# Shaping a minibinder against lysozyme

The target is lysozyme from Enterobacteriaceae.

Target sequence: MPHISSRFSSACIAFIKQWQGLSLEKYRDRQGNWVIGYGHMLTPDETLTFITPDQAEAFLLDDLNSCDMLLQNCLPELNDRFQRETLIALMFSIGHQRFYH

Starting minibinder, 92 residues: MSRAERARRRRSPAELTKTRVLLLILVGDDAGARRLLRRSPYRDEHEARVEELLARARGRDVEERLDVLVETYGEDELNDMVAGLFDAHRRA

This is the structural model for those sequences.
Amino acid sequence: MPHISSRFSSACIAFIKQWQGLSLEKYRDRQGNWVIGYGHMLTPDETLTFITPDQAEAFLLDDLNSCDMLLQNCLPELNDRFQRETLIALMFSIGHQRFYH
Amino acid sequence: MSRAERARRRRSPAELTKTRVLLLILVGDDAGARRLLRRSPYRDEHEARVEELLARARGRDVEERLDVLVETYGEDELNDMVAGLFDAHRRA
């Protein structure tokens, strides 16, 4: 597998940012989950109410890396980098984060 | 059977294999989808549906392929299938 890095394509990143929008204050989504940044779902032990734009970027990159690791475990057959990024973007964009919950 | 036991059996290995195949179809990896199914013990169970989906997906982009899958399974069930796959491989 290619090394997991901040080198997700700019098109993938831009698409996710456009779809999710940016919130620097936590809010409730339609399913009652606390969300902040670019669609980052807060865990019960995360007590953040406000974040900076830099923190929103860090959360997005962490979430992308976590999703990629899940795909390596769940779908090792998918080796093409662009197809993996497409699926990750769909998981963040079309289901409004429902795929990984 | 307890509720916890039912929750842990929510998706069988055959169902998880189908979900993996569906994700490969979604991203346009038709050959990979067929290869995964052919190599699995669940080939006979899923083959007719997978070939039907591949025929409907032919020449379509990712968004159109997602529409095919949503038409076939419904958005809620498709989301549950994918969540079940990730649940089987969940990480802290």
């Amino acid at each position: 597998m290619p090394h997991i890095s901040s080198r997700f394509s700019s098109a993938c990143i831009a698409f996710i940012k456009q779809w999710q929008g940016l919130s620097l204050e936590k809010y409730r989504d339609r399913q009652g989950n606390w969300v902040i940044g670019y669609g980052h779902m807060l865990t019960p032990d995360e007590t953040l109410t406000f974040i900076t734009p830099d923190q929103a970027e860090a959360f997005l990159l962490d979430d992308l890396n976590s999703c990629d690791m899940l795909l390596q475990n769940c779908l090792p057959e998918l080796n093409d980098r662009f197809q993996r990024e497409t699926l990750i973007a769909l998981m963040f964009s079309i289901g409004h984060q429902r795929f990984y919950h | 059977m307890s509720r916890a036991e039912r929750a842990r059996r929510r998706r069988s290995p055959a169902e998880l294999t189908k979900t993996r195949v569906l994700l490969l179809i979604l991203v346009g990896d038709d050959a990979g989808a067929r290869r995964l199914l052919r190599r699995s013990p669940y080939r006979d169970e899923h083959e007719a549906r997978v070939e039907e989906l591949l025929a409907r997906a032919r020449g379509r982009d990712v968004e159109e392929r997602l529409d095919v899958l949503v038409e076939t399974y419904g958005e809620d069930e498709l989301n549950d299938m994918v969540a079940g796959l990730f649940d089987a491989h969940r990480r802290a």

All structures and binding outcomes here are computed predictions, not measurements.

## Helix 6 and its neighbours

The first variant, E75I/L85I, alters the binder's helix 6, where E75 has no steady partner and L85 rests on target C74. In this binder, the changes reduce predicted binding, so the starting design remains the reference. No reliable pose emerges. A hydrophobic group at 75 may be poorly placed, but the two changes cannot be separated.

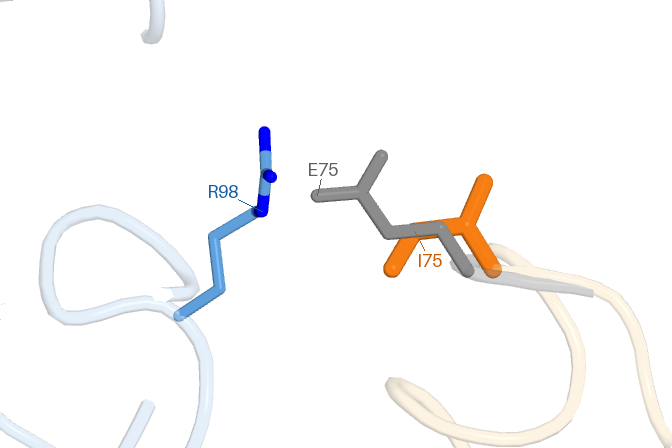
E75I near target R98, overlaid on the reference pose, with the old side chain gray, the new one orange and target residues blue. Throughout, dashed lines are the polar contacts of just the one model drawn; the text follows the consensus of the predictions, so the two can differ.

In A83E/F86T/R90D, binder F86 starts out against target L71, C74, M91 and F99, while A83 grazes target R98 and R90 grazes target L70. Predicted binding holds, and the reference stays. T86 only brushes target L70, and neither new acid finds a steady partner. The pose shifts, bringing binder V82 onto target I94 and binder H89 onto target L70, with a hydrogen bond to N73. These contacts may offset the lost ring.

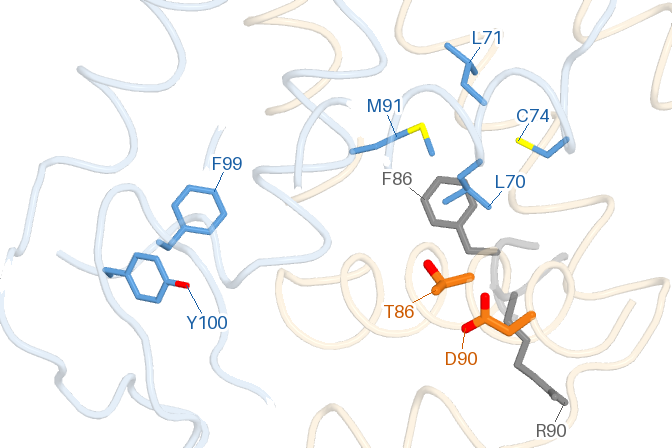
F86T and R90D with target L70, L71, C74, M91 and F99.

R20M/N79A/A83M replaces R20 in helix 2, which hydrogen-bonds to the target's C74 backbone and lies against L75, along with N79 and A83, both beside target R98. Predicted affinity is lower than the reference's, and the variant is dropped. The model cannot place it with confidence. Methionine's inability to make arginine's hydrogen bond is one possible cause.

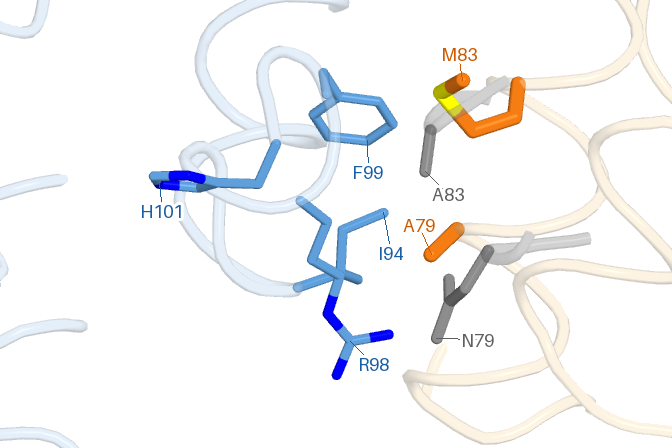
N79A and A83M with target I94, R98, F99 and H101.

## The surface around target T86 and L90

L26R/V62W/V82Y involves three binder helices. L26 (helix 2) touches target L90, V62 (helix 5) touches target T86 and L90, and V82 (helix 6) has no lasting contact. The variant's predicted affinity rises far above the reference's, and it becomes the new reference. W62 lies on target F82 and T86, and Y82 covers target L90, which R26 now only skims. Binder R39 also gains a salt bridge to target E77. The large rings plausibly cover this largely nonpolar surface better than valines do, although no single change can be credited.

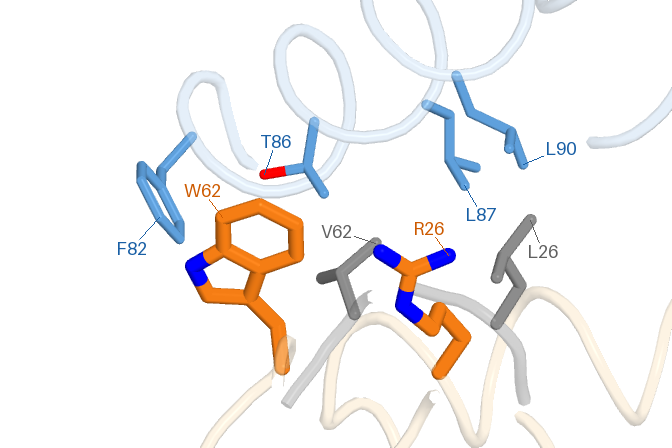
V62W and L26R with target F82, T86, L87 and L90.

## The end of helix 6 and target F99

D87P/R90Q replaces D87, lightly touching target F99, and the loop residue R90, now against target L70 and F99. In this binder, the pair sharply reduces predicted binding and is set aside. No dependable pose is found. Proline lacks the backbone NH that helices rely on, so it may distort helix 6.

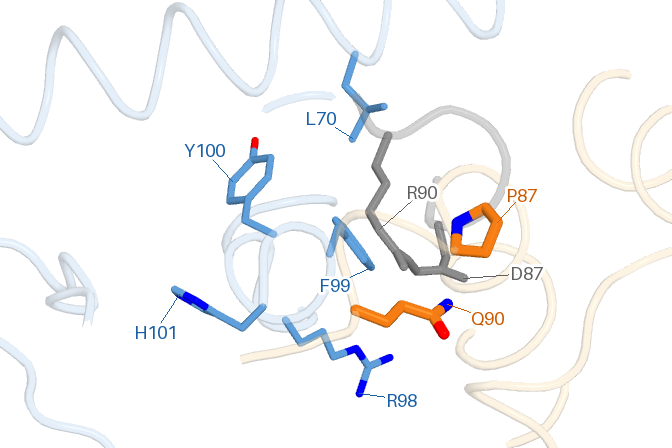
R90Q and D87P overlaid on the reference pose, with target L70, R98, F99 and Y100.

Y82H/F86W exchanges two rings in helix 6: Y82 on target L90, and F86 among target L70, C74, M91, I94 and F99. Modelled binding worsens greatly, and neither change is kept. The binder's position becomes uncertain. Histidine may cover the leucine less well, or tryptophan may be too large for its site.

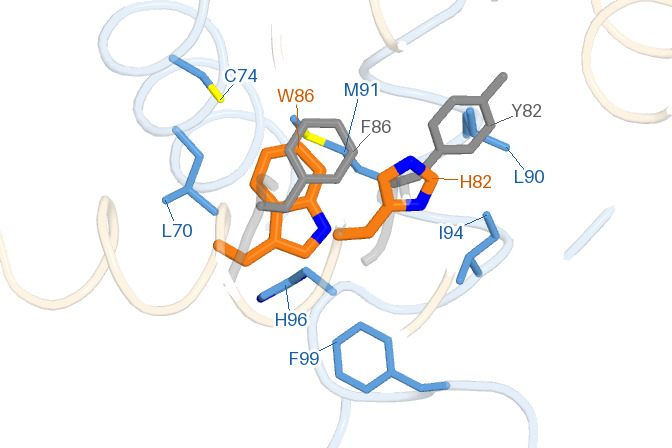
F86W and Y82H with target L70, C74, L90, M91, I94 and F99.

D87Q/A92Q again replaces D87, at the edge of target F99, together with the terminal A92, which has no steady contact. Predicted affinity is higher, and this variant takes over as the reference. Q87 lies against target F99 and hydrogen-bonds to the R98 backbone, while Q92 just reaches target N73. Glutamine is longer than aspartate and can donate a hydrogen bond, which may explain the gain, though Q92 could contribute.

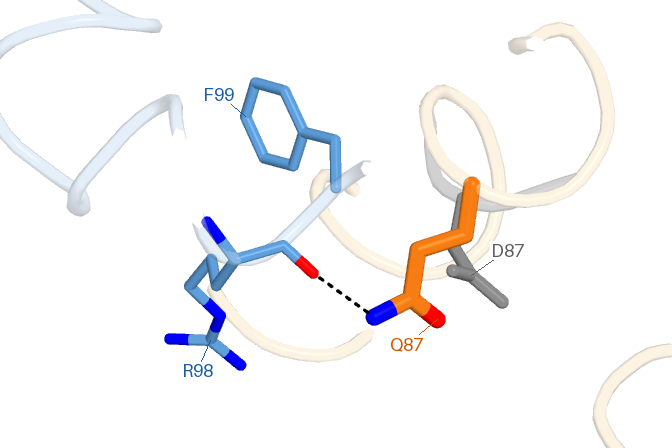
D87Q with target R98 and F99.

T19G/Q87E changes T19 in helix 2, which has no regular partner, and Q87, with its contacts to target R98 and F99. The variant's computed affinity sinks far below the reference's, so it is discarded. It has no trustworthy pose. Glutamate lacks the amide donor, but aspartate allowed a pose here, so glycine loosening helix 2 may also matter.

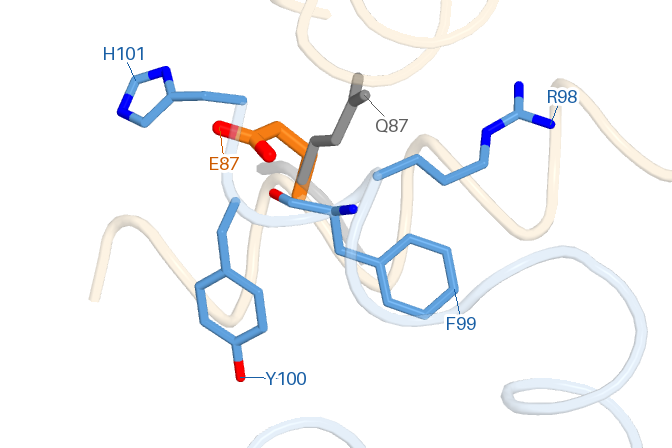
Q87E overlaid on the reference pose, with target R98, F99 and Y100.

## Helix 2 and the patch around target L75

L23I/Q92Y replaces L23, seated against target L75 and L87, and Q92, which brushes target N73. In this binder, the changes greatly reduce predicted binding, and the reference stands. The model settles on no clear complex. Isoleucine matches leucine in size but branches nearer the backbone, which may spoil the fit. The tyrosine's part is unknown.

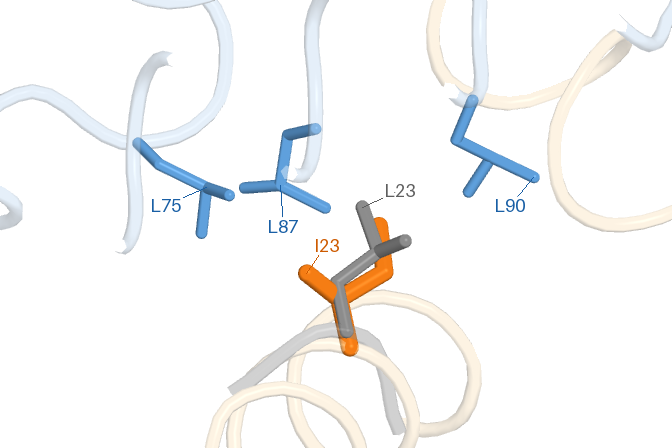
L23I with target L75, L87 and L90.

L23V/V27I pairs that same leucine with V27, which contacts target Q83, T86 and L87 and hydrogen-bonds to Q83 through its backbone. Predicted binding worsens markedly, and both original residues stay. No reliable arrangement is found. Shrinking one side chain and enlarging its neighbour conserves volume, but probably not the shape this patch needs.

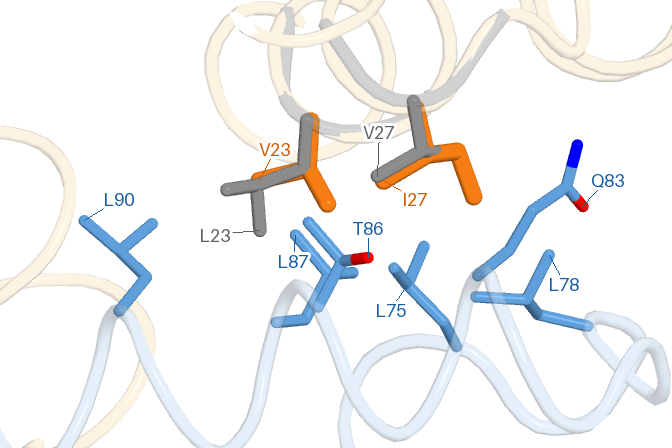
V27I and L23V overlaid on the reference pose, with target L75, Q83, T86 and L87.

In L24S/G28L, the outgoing L24 rests on target L75 and L78, and the loop residue G28 lies just by target Q83. Expected affinity is far lower than the reference's, and the variant is rejected. Its pose is unresolved. Serine offers little nonpolar surface to the two leucines, and replacing glycine may strain the turn after helix 2.

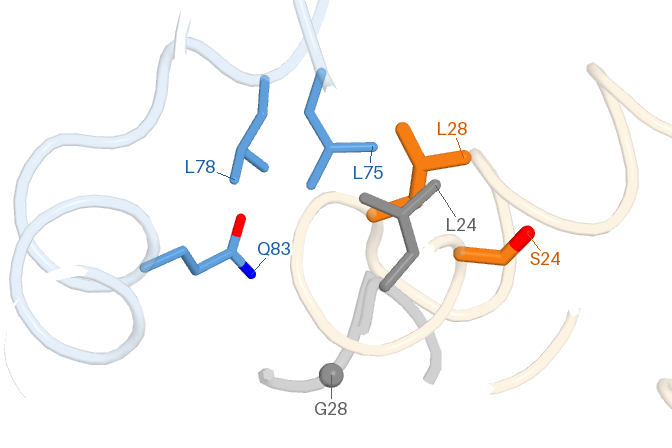
L24S and G28L overlaid on the reference pose, with target L75, L78 and Q83.

## The surface around target C74 and M91

R26G/F86E replaces R26, now skimming target T86, and F86, against target C74, M91 and F99. The variant's predicted affinity falls far below the reference's, and it goes no further. There is no credible pose. Neutral threonine was tolerated at 86 in an earlier background, but a charge among nonpolar groups is probably costlier. Glycine may also weaken helix 2.

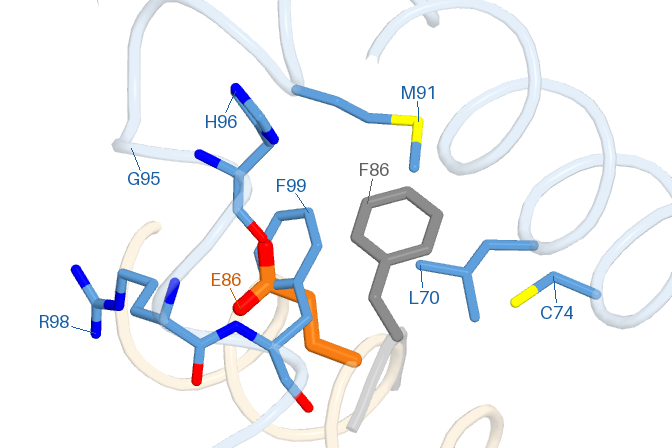
F86E overlaid on the reference pose, with target L70, C74, M91 and F99.

N79S/F86R alters the same phenylalanine and N79, which now touches target I94. In this binder, the pair strongly reduces modelled binding and is not retained. Again the complex is poorly defined. Together with the glutamate variant, this suggests that position 86 disfavors either charge, although both variants carry a second change.

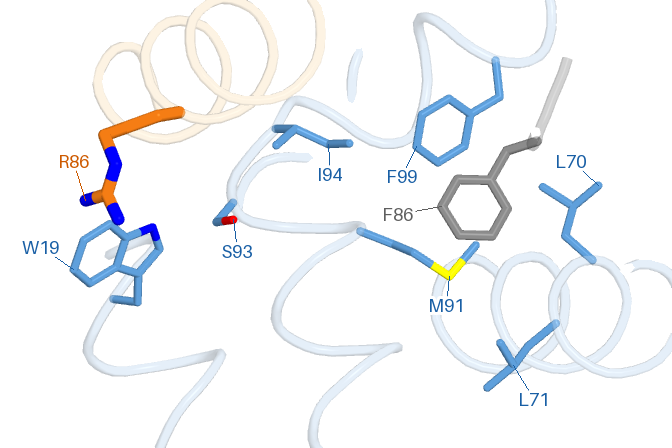
F86R overlaid on the reference pose, with target L70, L71, M91, I94 and F99.

R20W/V27K/N79R replaces R20 on target C74 and L75, V27 on target Q83, T86 and L87, and N79 on target I94. Predicted binding worsens greatly, leaving the reference in place. No convincing pose results. Tryptophan may not reach the backbone as arginine does, and the other changes put long, charged side chains beside nonpolar ones.

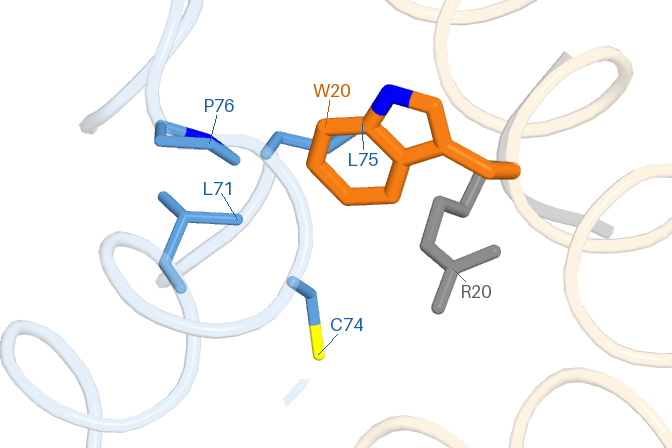
R20W overlaid on the reference pose, with target L71, C74, L75 and P76.

A83F/H89Y enlarges two helix 6 residues: A83, now against target F99, and H89, against target N73 and C74. Computed affinity is much lower, and the variant is abandoned. The model cannot seat it reliably. Either ring could crowd the target and push the helix away.

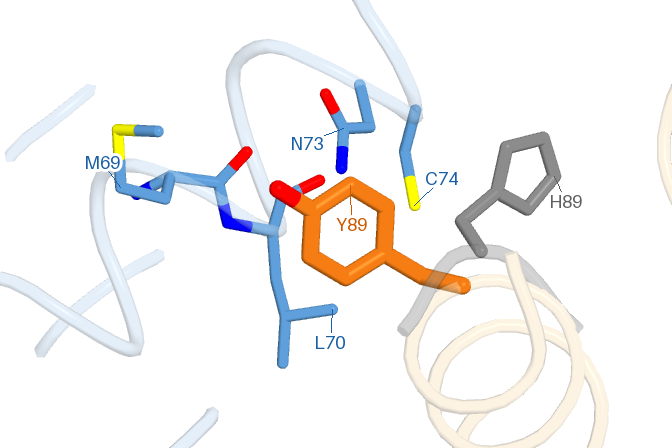
H89Y overlaid on the reference pose, with target L70, N73 and C74.

## The rim around helix 6

R90F/Q92R alters the binder's tail, where R90 lies on target Y100 and Q92 grazes target N73. The variant's predicted affinity drops far below the reference's, so it is not adopted. F90 touches target L70 and Y100, and R92 still grazes target N73. However, binder R35 and R39 lose salt bridges to target E77, and binder D80 loses one to target R98. These distant losses may outweigh the added packing.

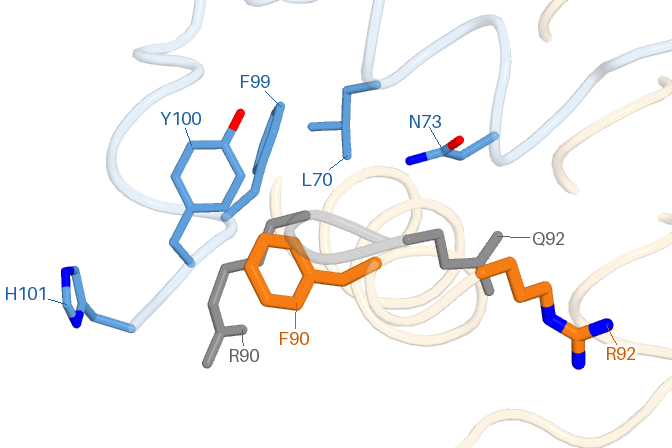
R90F and Q92R with target L70, N73, F99 and Y100.

E75Q/L85V revisits E75, still without a steady partner, and L85, on target C74. In this binder, the changes boost predicted binding, and the variant becomes the reference. Q75 finds no regular partner, V85 keeps the contact with target C74, and binder R20 now packs there too. The smaller valine may let the surfaces settle closer, but the contacts do not clearly explain the gain, or the contrast with the two isoleucines.

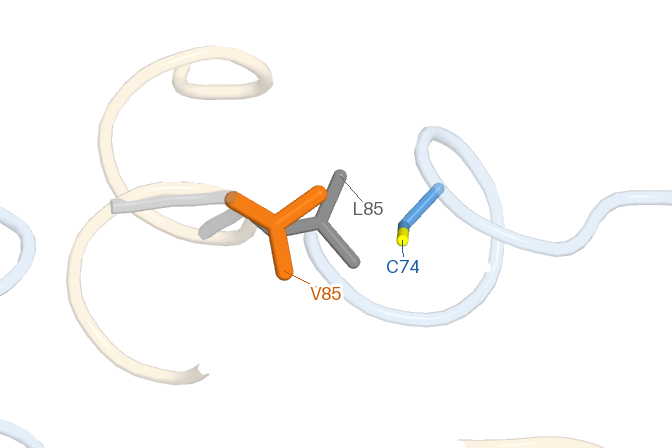
L85V with target C74.

Q87L/R90K replaces Q87, against target F99, and R90, against target Y100. Predicted binding worsens, and the reference is kept. K90 touches target L70 and Y100 and hydrogen-bonds to the F99 backbone, but L87 only skims target F99, and binder F86 loses target L70. Looser packing along helix 6 may cancel the new bond's benefit.

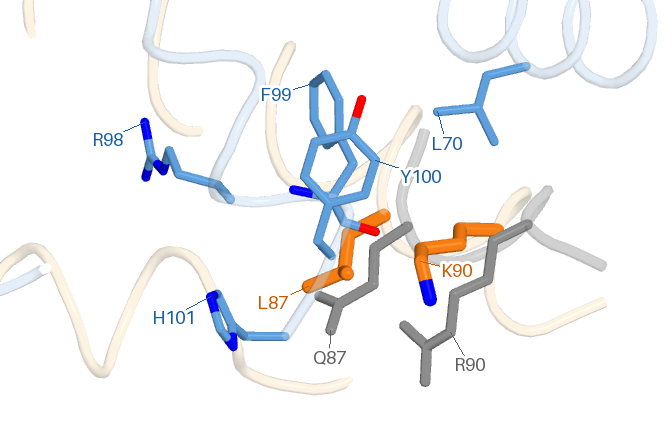
R90K and Q87L with target L70, R98, F99 and Y100.

## The complete interface

The best design carries L26R/V62W/E75Q/V82Y/L85V/D87Q/A92Q. It has a confidently modelled interface and is predicted to bind far better than the start.

Final sequence: MSRAERARRRRSPAELTKTRVLLLIRVGDDAGARRLLRRSPYRDEHEARVEELLARARGRDWEERLDVLVETYGQDELNDMYAGVFQAHRRQ

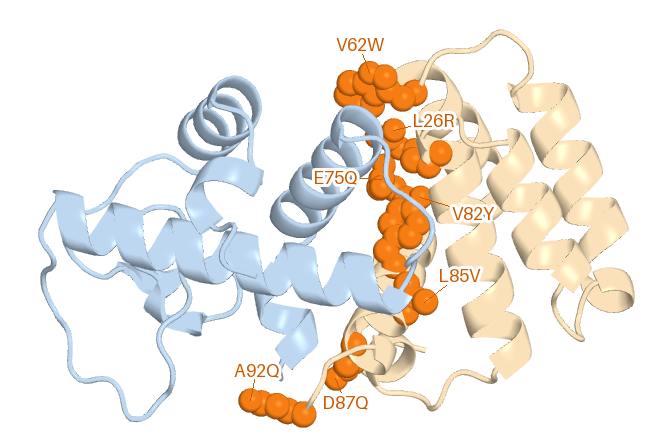
The whole final complex, with the target pale blue, the binder pale orange and side chains that differ from the start as orange spheres.

The predictions favor close nonpolar packing edged by polar contacts, though every variant combines changes, so individual preferences are inferences. On helix 2, the binder's L23, L24 and V27 supply aliphatic shapes for target L75, L78 and L87, while binder R20 bonds to the target's C74 backbone. Large rings at binder 62 and 82 cover target F82, T86 and L90.

On helix 6, the predictions favor phenylalanine at 86 against target L71, C74, M91 and F99, with a small residue at 83, valine at 85, glutamine at 87 and histidine at 89. At the rim, binder R90 rests on target Y100, binder R35 and R39 pair with target E77, and binder D80 pairs with target R98.

They disfavor charge at binder 27 or 86, extra bulk at 83, 86 or 89, reshaping of 23, glycine or proline within the contacting helices, and local gains that cost the outer salt bridges.